# Sequence changes in a nanobody against a Pseudomonas DUF3828 protein

The starting design is a 116-residue nanobody (VHH) modelled against a DUF3828 domain-containing protein from Pseudomonas. All structures and effects of sequence changes here are computed, not measured.

Target: MRLHKKVYQALCLSALGLVLLGCSDKASTPQATVKQLADWYLKNGFKEGYSALFNIDDAKPLFDPAIIRLLGQAEAERDRQIKAHPEDKPPFVDNMFITGFQDRVDRYRITDTHQWGEIAHSQLAWSTLGDSTFNDTKVLLRKTPEGWRITDIIYDENHPAHRLTEALKIDR

Starting nanobody: EVQLVESGGGQVETGGSLRLSCQASGSISKYLLMAWFRQRPGKEREFVATIEGGVGLTTYGSSVKGRFTISRDNAKSTVYLQMNSLKPEDTAVYYCYAPGLKSHSWGQGTQVTVSS

Folding the sequences together gives this model.
């Protein structure tokens, strides 16, 4: 589980003469959840005509249910405003919710992860397209029976109000 | 410089209740994650409960879930731990913790002793 995907598959192929004890999702880490989010975002966050919010369906299982509800409320409010005020820019259409900035990214690093029992904070750093410098975010997680789930993303530790759960509020 | 100060510890019988408070020495962001940890005799410090900033999501250690409740009063810069149905194994020093503080992220602790 903490190994490369190829090693994990080889370790779990018992029918081919490789028997592995302890192949379990319970060995997953906060870093594994953050990696899945980051890999998803590189692949899907910039599909033509969509923000990351509109592409989030495959990534929703990485989030705590409370965050999934906030995402759903934001989507519903966007749709309501489009219908009620078709001449206005609707809310929640900008693609800033995973990284906190508009530029496309092409690489990431997971650098610092701190865990205290059932909570964890993980540093996720992004490199923008055409740039070699990295921009840090902090991903907040809690452990659940189904694994580690994302509870927030802080876009800039020096400005902690700049975070996913605040960005998703309707009445800001 | 903000510091965390716990209070409300003491001695209580099995089945009893206590309410711990953790007060910040100054104004703190409502976005600051706050947590309770404890250290039982001869054990490492362990997670008890956390309350996130923002939406206020709470999480609990398996040994206290259903018995303990974390809450916060942002106007008073205070976090609470309501401890019900106390057991002798809950005997520990309880610490308030705010990882977002650069220094003094741990309080000094308050002793809870649960008698048989």

Numbering is sequential along each chain, not an antibody scheme. The nanobody's Phe37, Tyr97 and Pro99 gather around target Trp116, while its Leu33 and Thr50 meet target His121 and Ile119 on the strands. CDR2 also reaches target Arg142, Thr151 and Thr165, and CDR1 lies by the Pro160 loop.

Each mutant is compared with the parent sequence, the best design so far. Changed residues always belong to the nanobody.

## Tyr31→Leu + Val55→Gly + Leu57→Ile

Tyr31 in CDR1 lies against target Pro160, Ala161 and Arg163 and hydrogen-bonds to Glu166. In CDR2, Val55 touches target Thr165 and Leu57 touches Thr151. Computed binding goes down. The mutant has no reliable placement, so the changes cannot be judged separately.

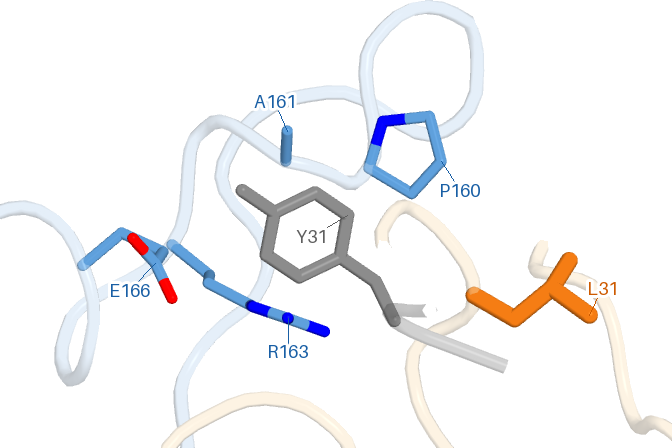
Tyr31→Leu by target Pro160, Ala161, Arg163 and Glu166, with the old side chain gray, the new one orange and target residues blue. Here and below, any dashes link polar atoms that lie close in one sampled model; a bond that most other predictions lack is treated as absent in the text.

## Gly54→Asn + Val55→Phe + Tyr97→Asn

Gly54 in CDR2 has no steady partner, Val55 meets target Thr165, and Tyr97 in CDR3 rests against and hydrogen-bonds to target Trp116. The combination is predicted to be harmful. Its position is uncertain, though losing the ring beside Trp116 may contribute.

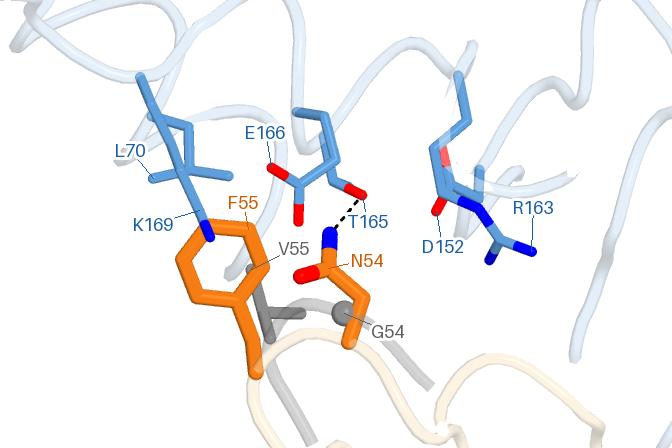
Gly54→Asn + Val55→Phe near target Asp152, Arg163 and Thr165.

## Lys30→Ser + Leu57→Ile + Leu101→Phe

Neither Lys30 in CDR1 nor Leu101 in CDR3 holds a steady contact, while Leu57 touches target Thr151. Computed binding goes up, and this becomes the parent sequence.

The nanobody shifts. Phe101 lies against target Thr137, Lys138, Ile154, Asp156 and Glu157, Ile57 adds Ala66 and Arg142, and Ser30 grazes the Pro160 loop. Nanobody Leu32 gains target Lys138 and Ile154, and nanobody Glu52 gains Thr151, though Tyr31 loses its bond to Glu166. The broad phenyl ring plausibly anchors the new arrangement, but its share is not isolated.

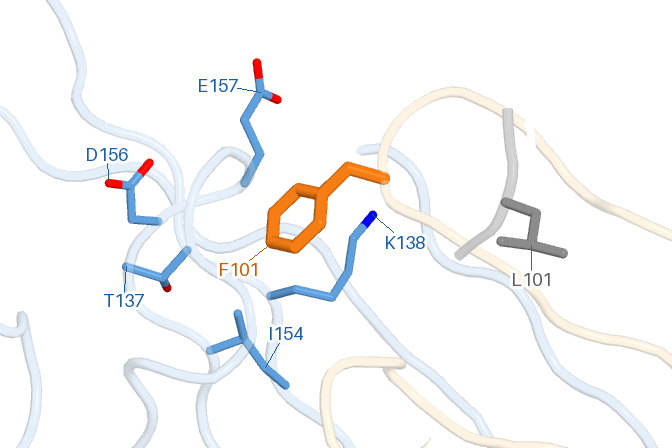
Leu101→Phe among target Thr137, Lys138, Ile154, Asp156 and Glu157, with the old binder laid onto the new pose.

## Gly54→Asp

Gly54 now brushes target Asp152, Arg163 and Thr165. Aspartate is predicted to be harmful and leaves no dependable pose. There may be little room for a side chain, and Asp152 could repel an acidic one.

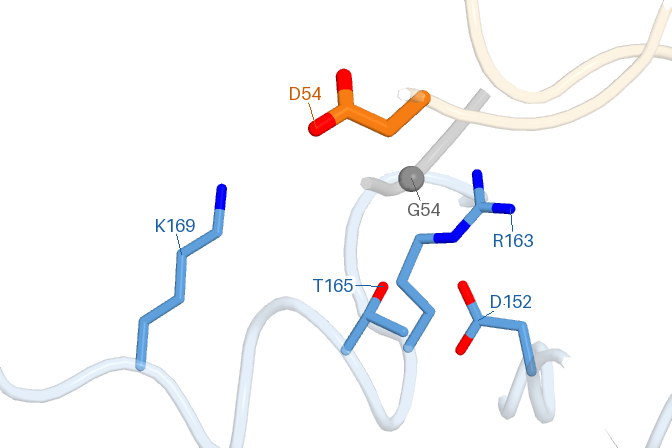
Gly54→Asp near target Asp152, Arg163 and Thr165.

## Ser30→Gly + Tyr31→Arg + Glu52→Asp

Ser30 skims the target's Pro160 loop, and the Tyr31 backbone hydrogen-bonds to target Arg163. Glu52 in CDR2 touches target Leu140 and hydrogen-bonds to Thr151. Computed binding falls, and the placement becomes uncertain. Aspartate may be too short to reach Thr151, or Arg31 may repel Arg163.

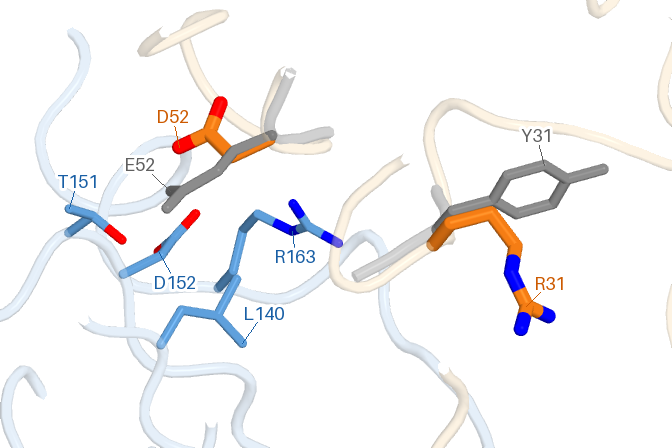
Glu52→Asp + Tyr31→Arg near target Leu140, Thr151, Asp152 and Arg163.

## Tyr97→Val

The Tyr97 ring sits against target Trp116. With valine, computed binding goes down. Val97 has no steady contact, probably for lack of reach, and nanobody His104 meets Trp116 instead, apparently without compensating.

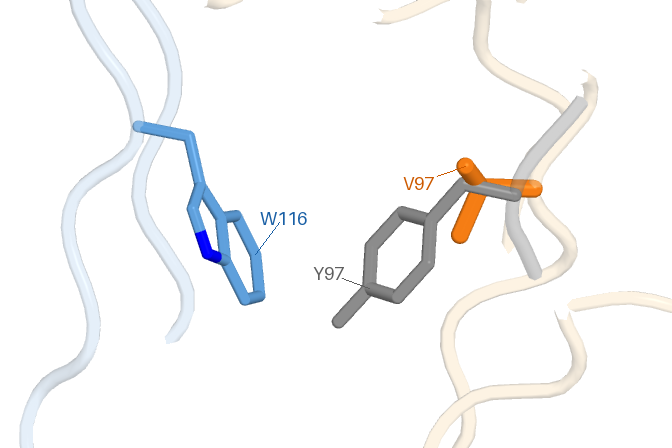
Tyr97→Val beside target Trp116.

## Thr50→Val

Thr50 in CDR2 rests on target Ile119. This similarly shaped replacement is predicted to be harmful. Val50 only grazes Ile119, and nanobody Val55 loses target Thr165, although Leu33 gains His121. A hydrophobic neighbor evidently does not guarantee a benefit from removing a hydroxyl.

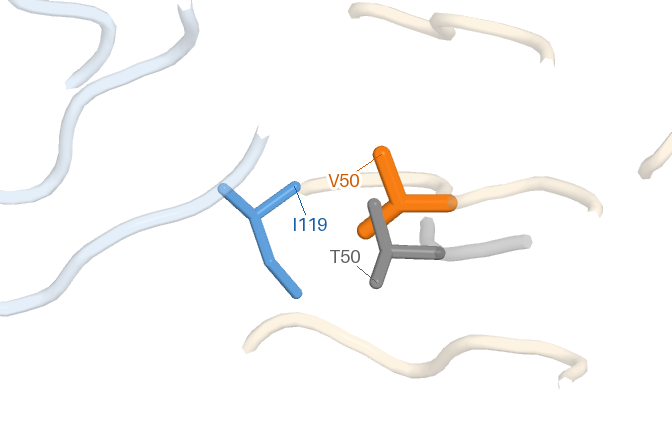
Thr50→Val beside target Ile119.

## Glu52→Tyr

Glu52 spans target Leu140 and Thr151, hydrogen-bonding to the latter. Computed binding drops sharply, and no trustworthy pose emerges. A rigid ring probably cannot fit where the slender glutamate makes its bond.

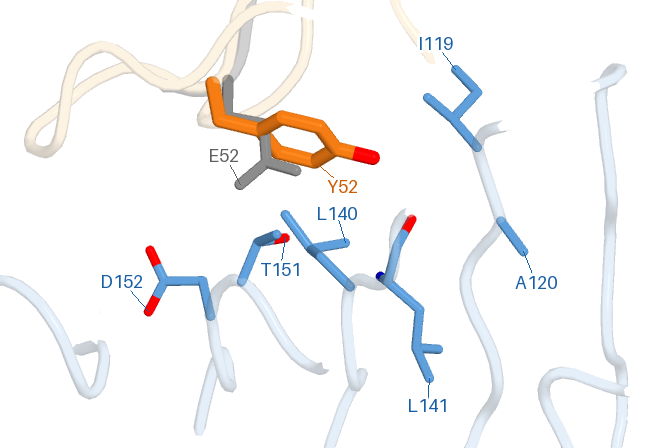
Glu52→Tyr near target Leu140, Thr151 and Asp152, with the mutant laid onto the parent's pose.

## Thr50→Lys

Lysine puts a long, charged chain where Thr50 meets target Ile119. It is predicted to be very harmful, leaving the complex poorly defined. Together with the valine result, this suggests a site suited to a small polar residue.

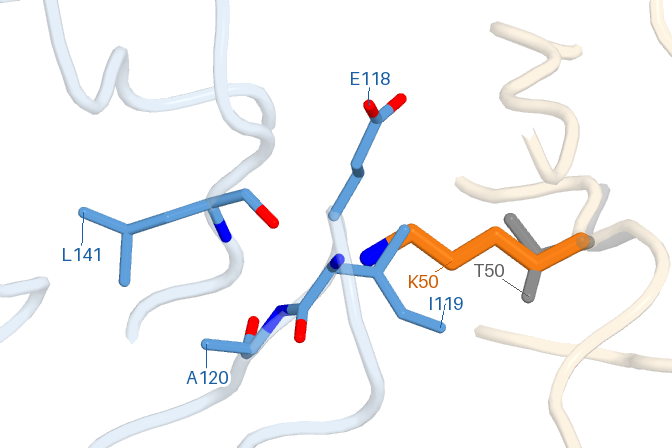
Thr50→Lys near target Glu118, Ile119 and Ala120, with the mutant laid onto the parent's pose.

## Tyr31→Leu + Gly53→Thr + Lys102→Arg

Tyr31 binds target Arg163 through its backbone, Gly53 in CDR2 brushes that same arginine, and Lys102 in CDR3 forms a salt bridge with target Glu157. The set is predicted to be helpful and is carried forward.

Leu31 keeps the backbone bond, and Thr53 hydrogen-bonds to Arg163. Arg102 bridges both Asp136 and Glu157, as its broad guanidinium group allows. Either new interaction could explain the gain.

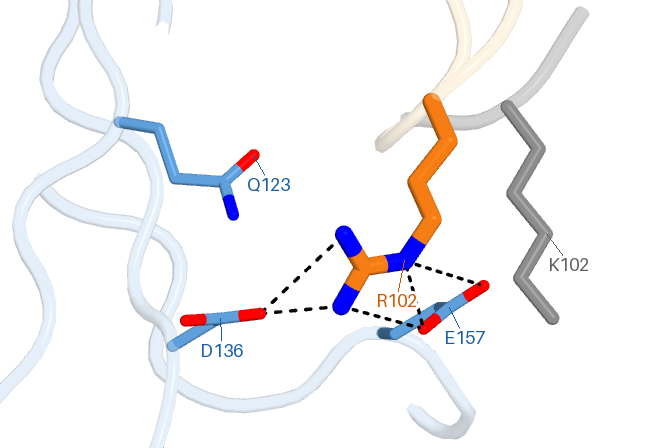
Lys102→Arg near target Gln123, Asp136 and Glu157.

## Phe101→Tyr

Phe101 nestles among target Asp136, Thr137, Lys138, Ile154, Asp156 and Glu157, with a backbone hydrogen bond to Lys138. Adding a hydroxyl sends computed binding far down. Tyr101 retains that bond, Ile154 and Glu157 but loses its other packing, suggesting that the site cannot accommodate the polar tip.

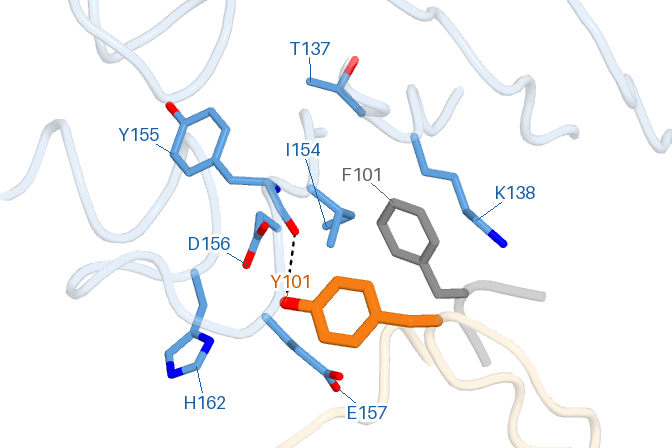
Phe101→Tyr among target Thr137, Lys138, Ile154, Asp156 and Glu157.

## Ser30→Gly + Thr58→Ile + Phe101→Ala

Ser30 lightly touches target Pro160, Thr58 in CDR2 grazes Arg142, and Phe101 fills the site by Lys138 and Ile154. Computed binding declines.

Gly30 and Ile58 keep their faint contacts, but Ala101 reaches only Glu157. Nanobody Leu32, Glu52 and Arg102 lose target Lys138, Leu140 and the Asp136 salt bridge, respectively. The missing ring is the likeliest cause, though it is not tested alone.

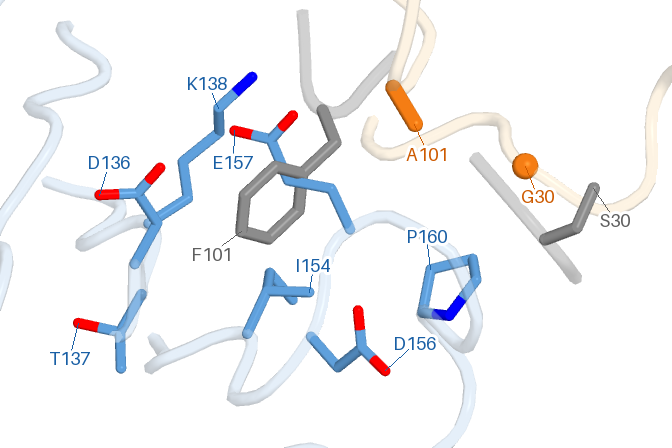
Phe101→Ala + Ser30→Gly with target Lys138, Ile154, Glu157 and Pro160.

## Thr58→Pro

Thr58 makes only glancing contact with target Arg142. Proline here is predicted to be harmful. It has no steady partner, and nanobody Thr50, Glu52 and Ile57 lose target Ile119, Leu140 and Arg142, respectively, despite a new Leu32 backbone bond to Arg163. Proline's constrained backbone may distort CDR2.

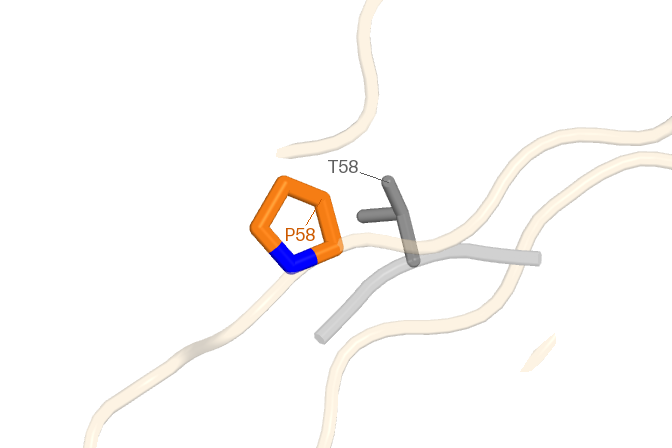
Thr58→Pro, with no target residue close enough to be drawn.

## Leu32→Pro + Val55→Ala + Tyr97→Ile

Leu32 in CDR1 covers target Lys138, Leu140 and Ile154, Val55 meets Thr165, and Tyr97 meets Trp116. Computed binding goes down steeply. Pro32 keeps only Leu140, Ala55 just brushes Ile67 and Thr165, and Ile97 has no steady contact. The smaller side chains all give up packing, and the costs probably add up.

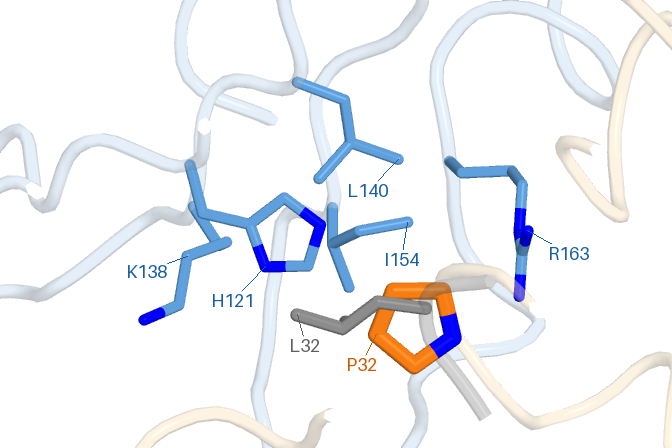
Leu32→Pro near target Lys138, Leu140 and Ile154.

## Leu32→Arg + Glu52→Tyr + Tyr97→Phe

Leu32 and Glu52 share target Leu140, Glu52 also bonds to Thr151, and Tyr97 lies against Trp116. This mutant is predicted to be very harmful and has no reliable placement. Glu52→Tyr does similar damage alone in an earlier parent sequence, so little can be concluded about Arg32 or Phe97.

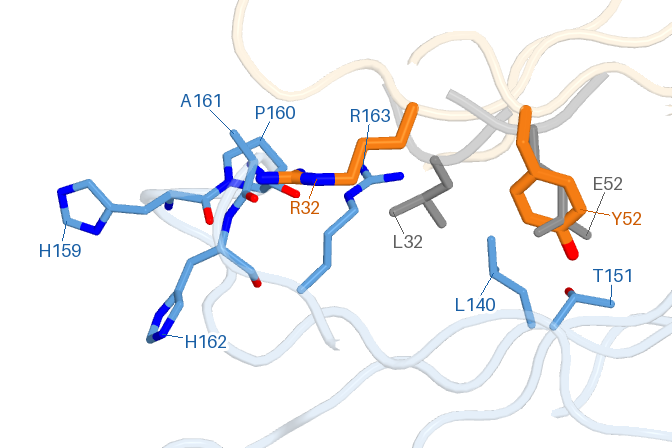
Leu32→Arg + Glu52→Tyr near target Leu140, Thr151 and Arg163, with the mutant laid onto the parent's pose.

## Pro99→Leu

Pro99 in CDR3 makes only light contact with target His121. Computed binding rises greatly, and the change is kept.

Leu99 settles against His121, probably filling space that proline cannot reach, and it may also relax the loop. The gain comes despite nanobody Leu31 losing its backbone bond to target Arg163, Ile57 losing Arg142 and His104 losing His114.

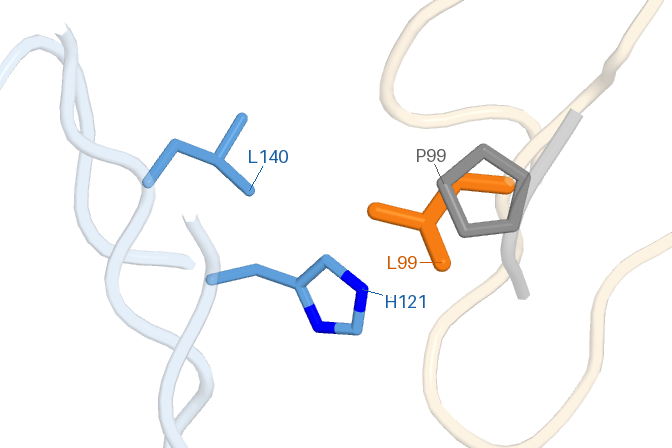
Pro99→Leu beside target His121 and Leu140.

## The final design

The best design carries Lys30→Ser + Tyr31→Leu + Gly53→Thr + Leu57→Ile + Pro99→Leu + Leu101→Phe + Lys102→Arg. Its interface is confidently modelled, and its computed binding is far above that of the start.

Final nanobody: EVQLVESGGGQVETGGSLRLSCQASGSISSLLLMAWFRQRPGKEREFVATIETGVGITTYGSSVKGRFTISRDNAKSTVYLQMNSLKPEDTAVYYCYALGFRSHSWGQGTQVTVSS

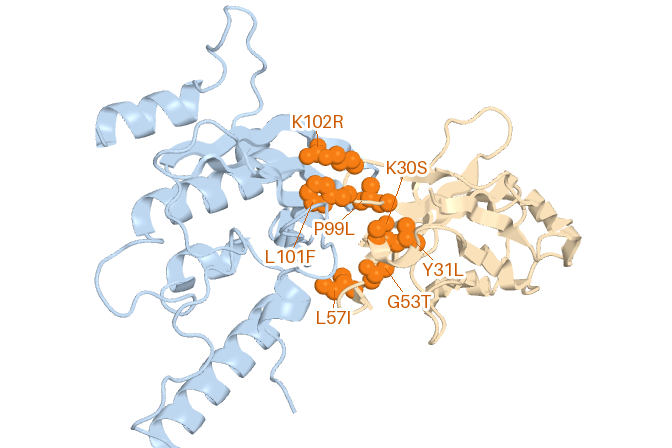
The final complex, with the target pale blue, the nanobody pale orange and side chains that differ from the start as orange spheres.

## What this target wants

The predictions favor close packing across the target's strands. The clearest preferences in the nanobody are Leu99 against target His121, Phe101 by Lys138 and Ile154, and Tyr97 against Trp116, which framework Phe37 and Trp106 also contact. Nanobody Leu32 adds hydrophobic cover over target Leu140 and Ile154, while Val55 and Ile57 reach the helices at Thr165 and Ala66.

The favored polar residues are a small Thr50 at target Ile119 and a slender Glu52 bonded to Thr151. Thr53 at target Arg163 and Arg102 between Asp136 and Glu157 also appear suitable, though they are only tested together.

The predictions argue against tyrosine at nanobody positions 52 and 101, valine or lysine at 50, aspartate at 54, proline at 58, and replacing the ring at 97 with a short side chain.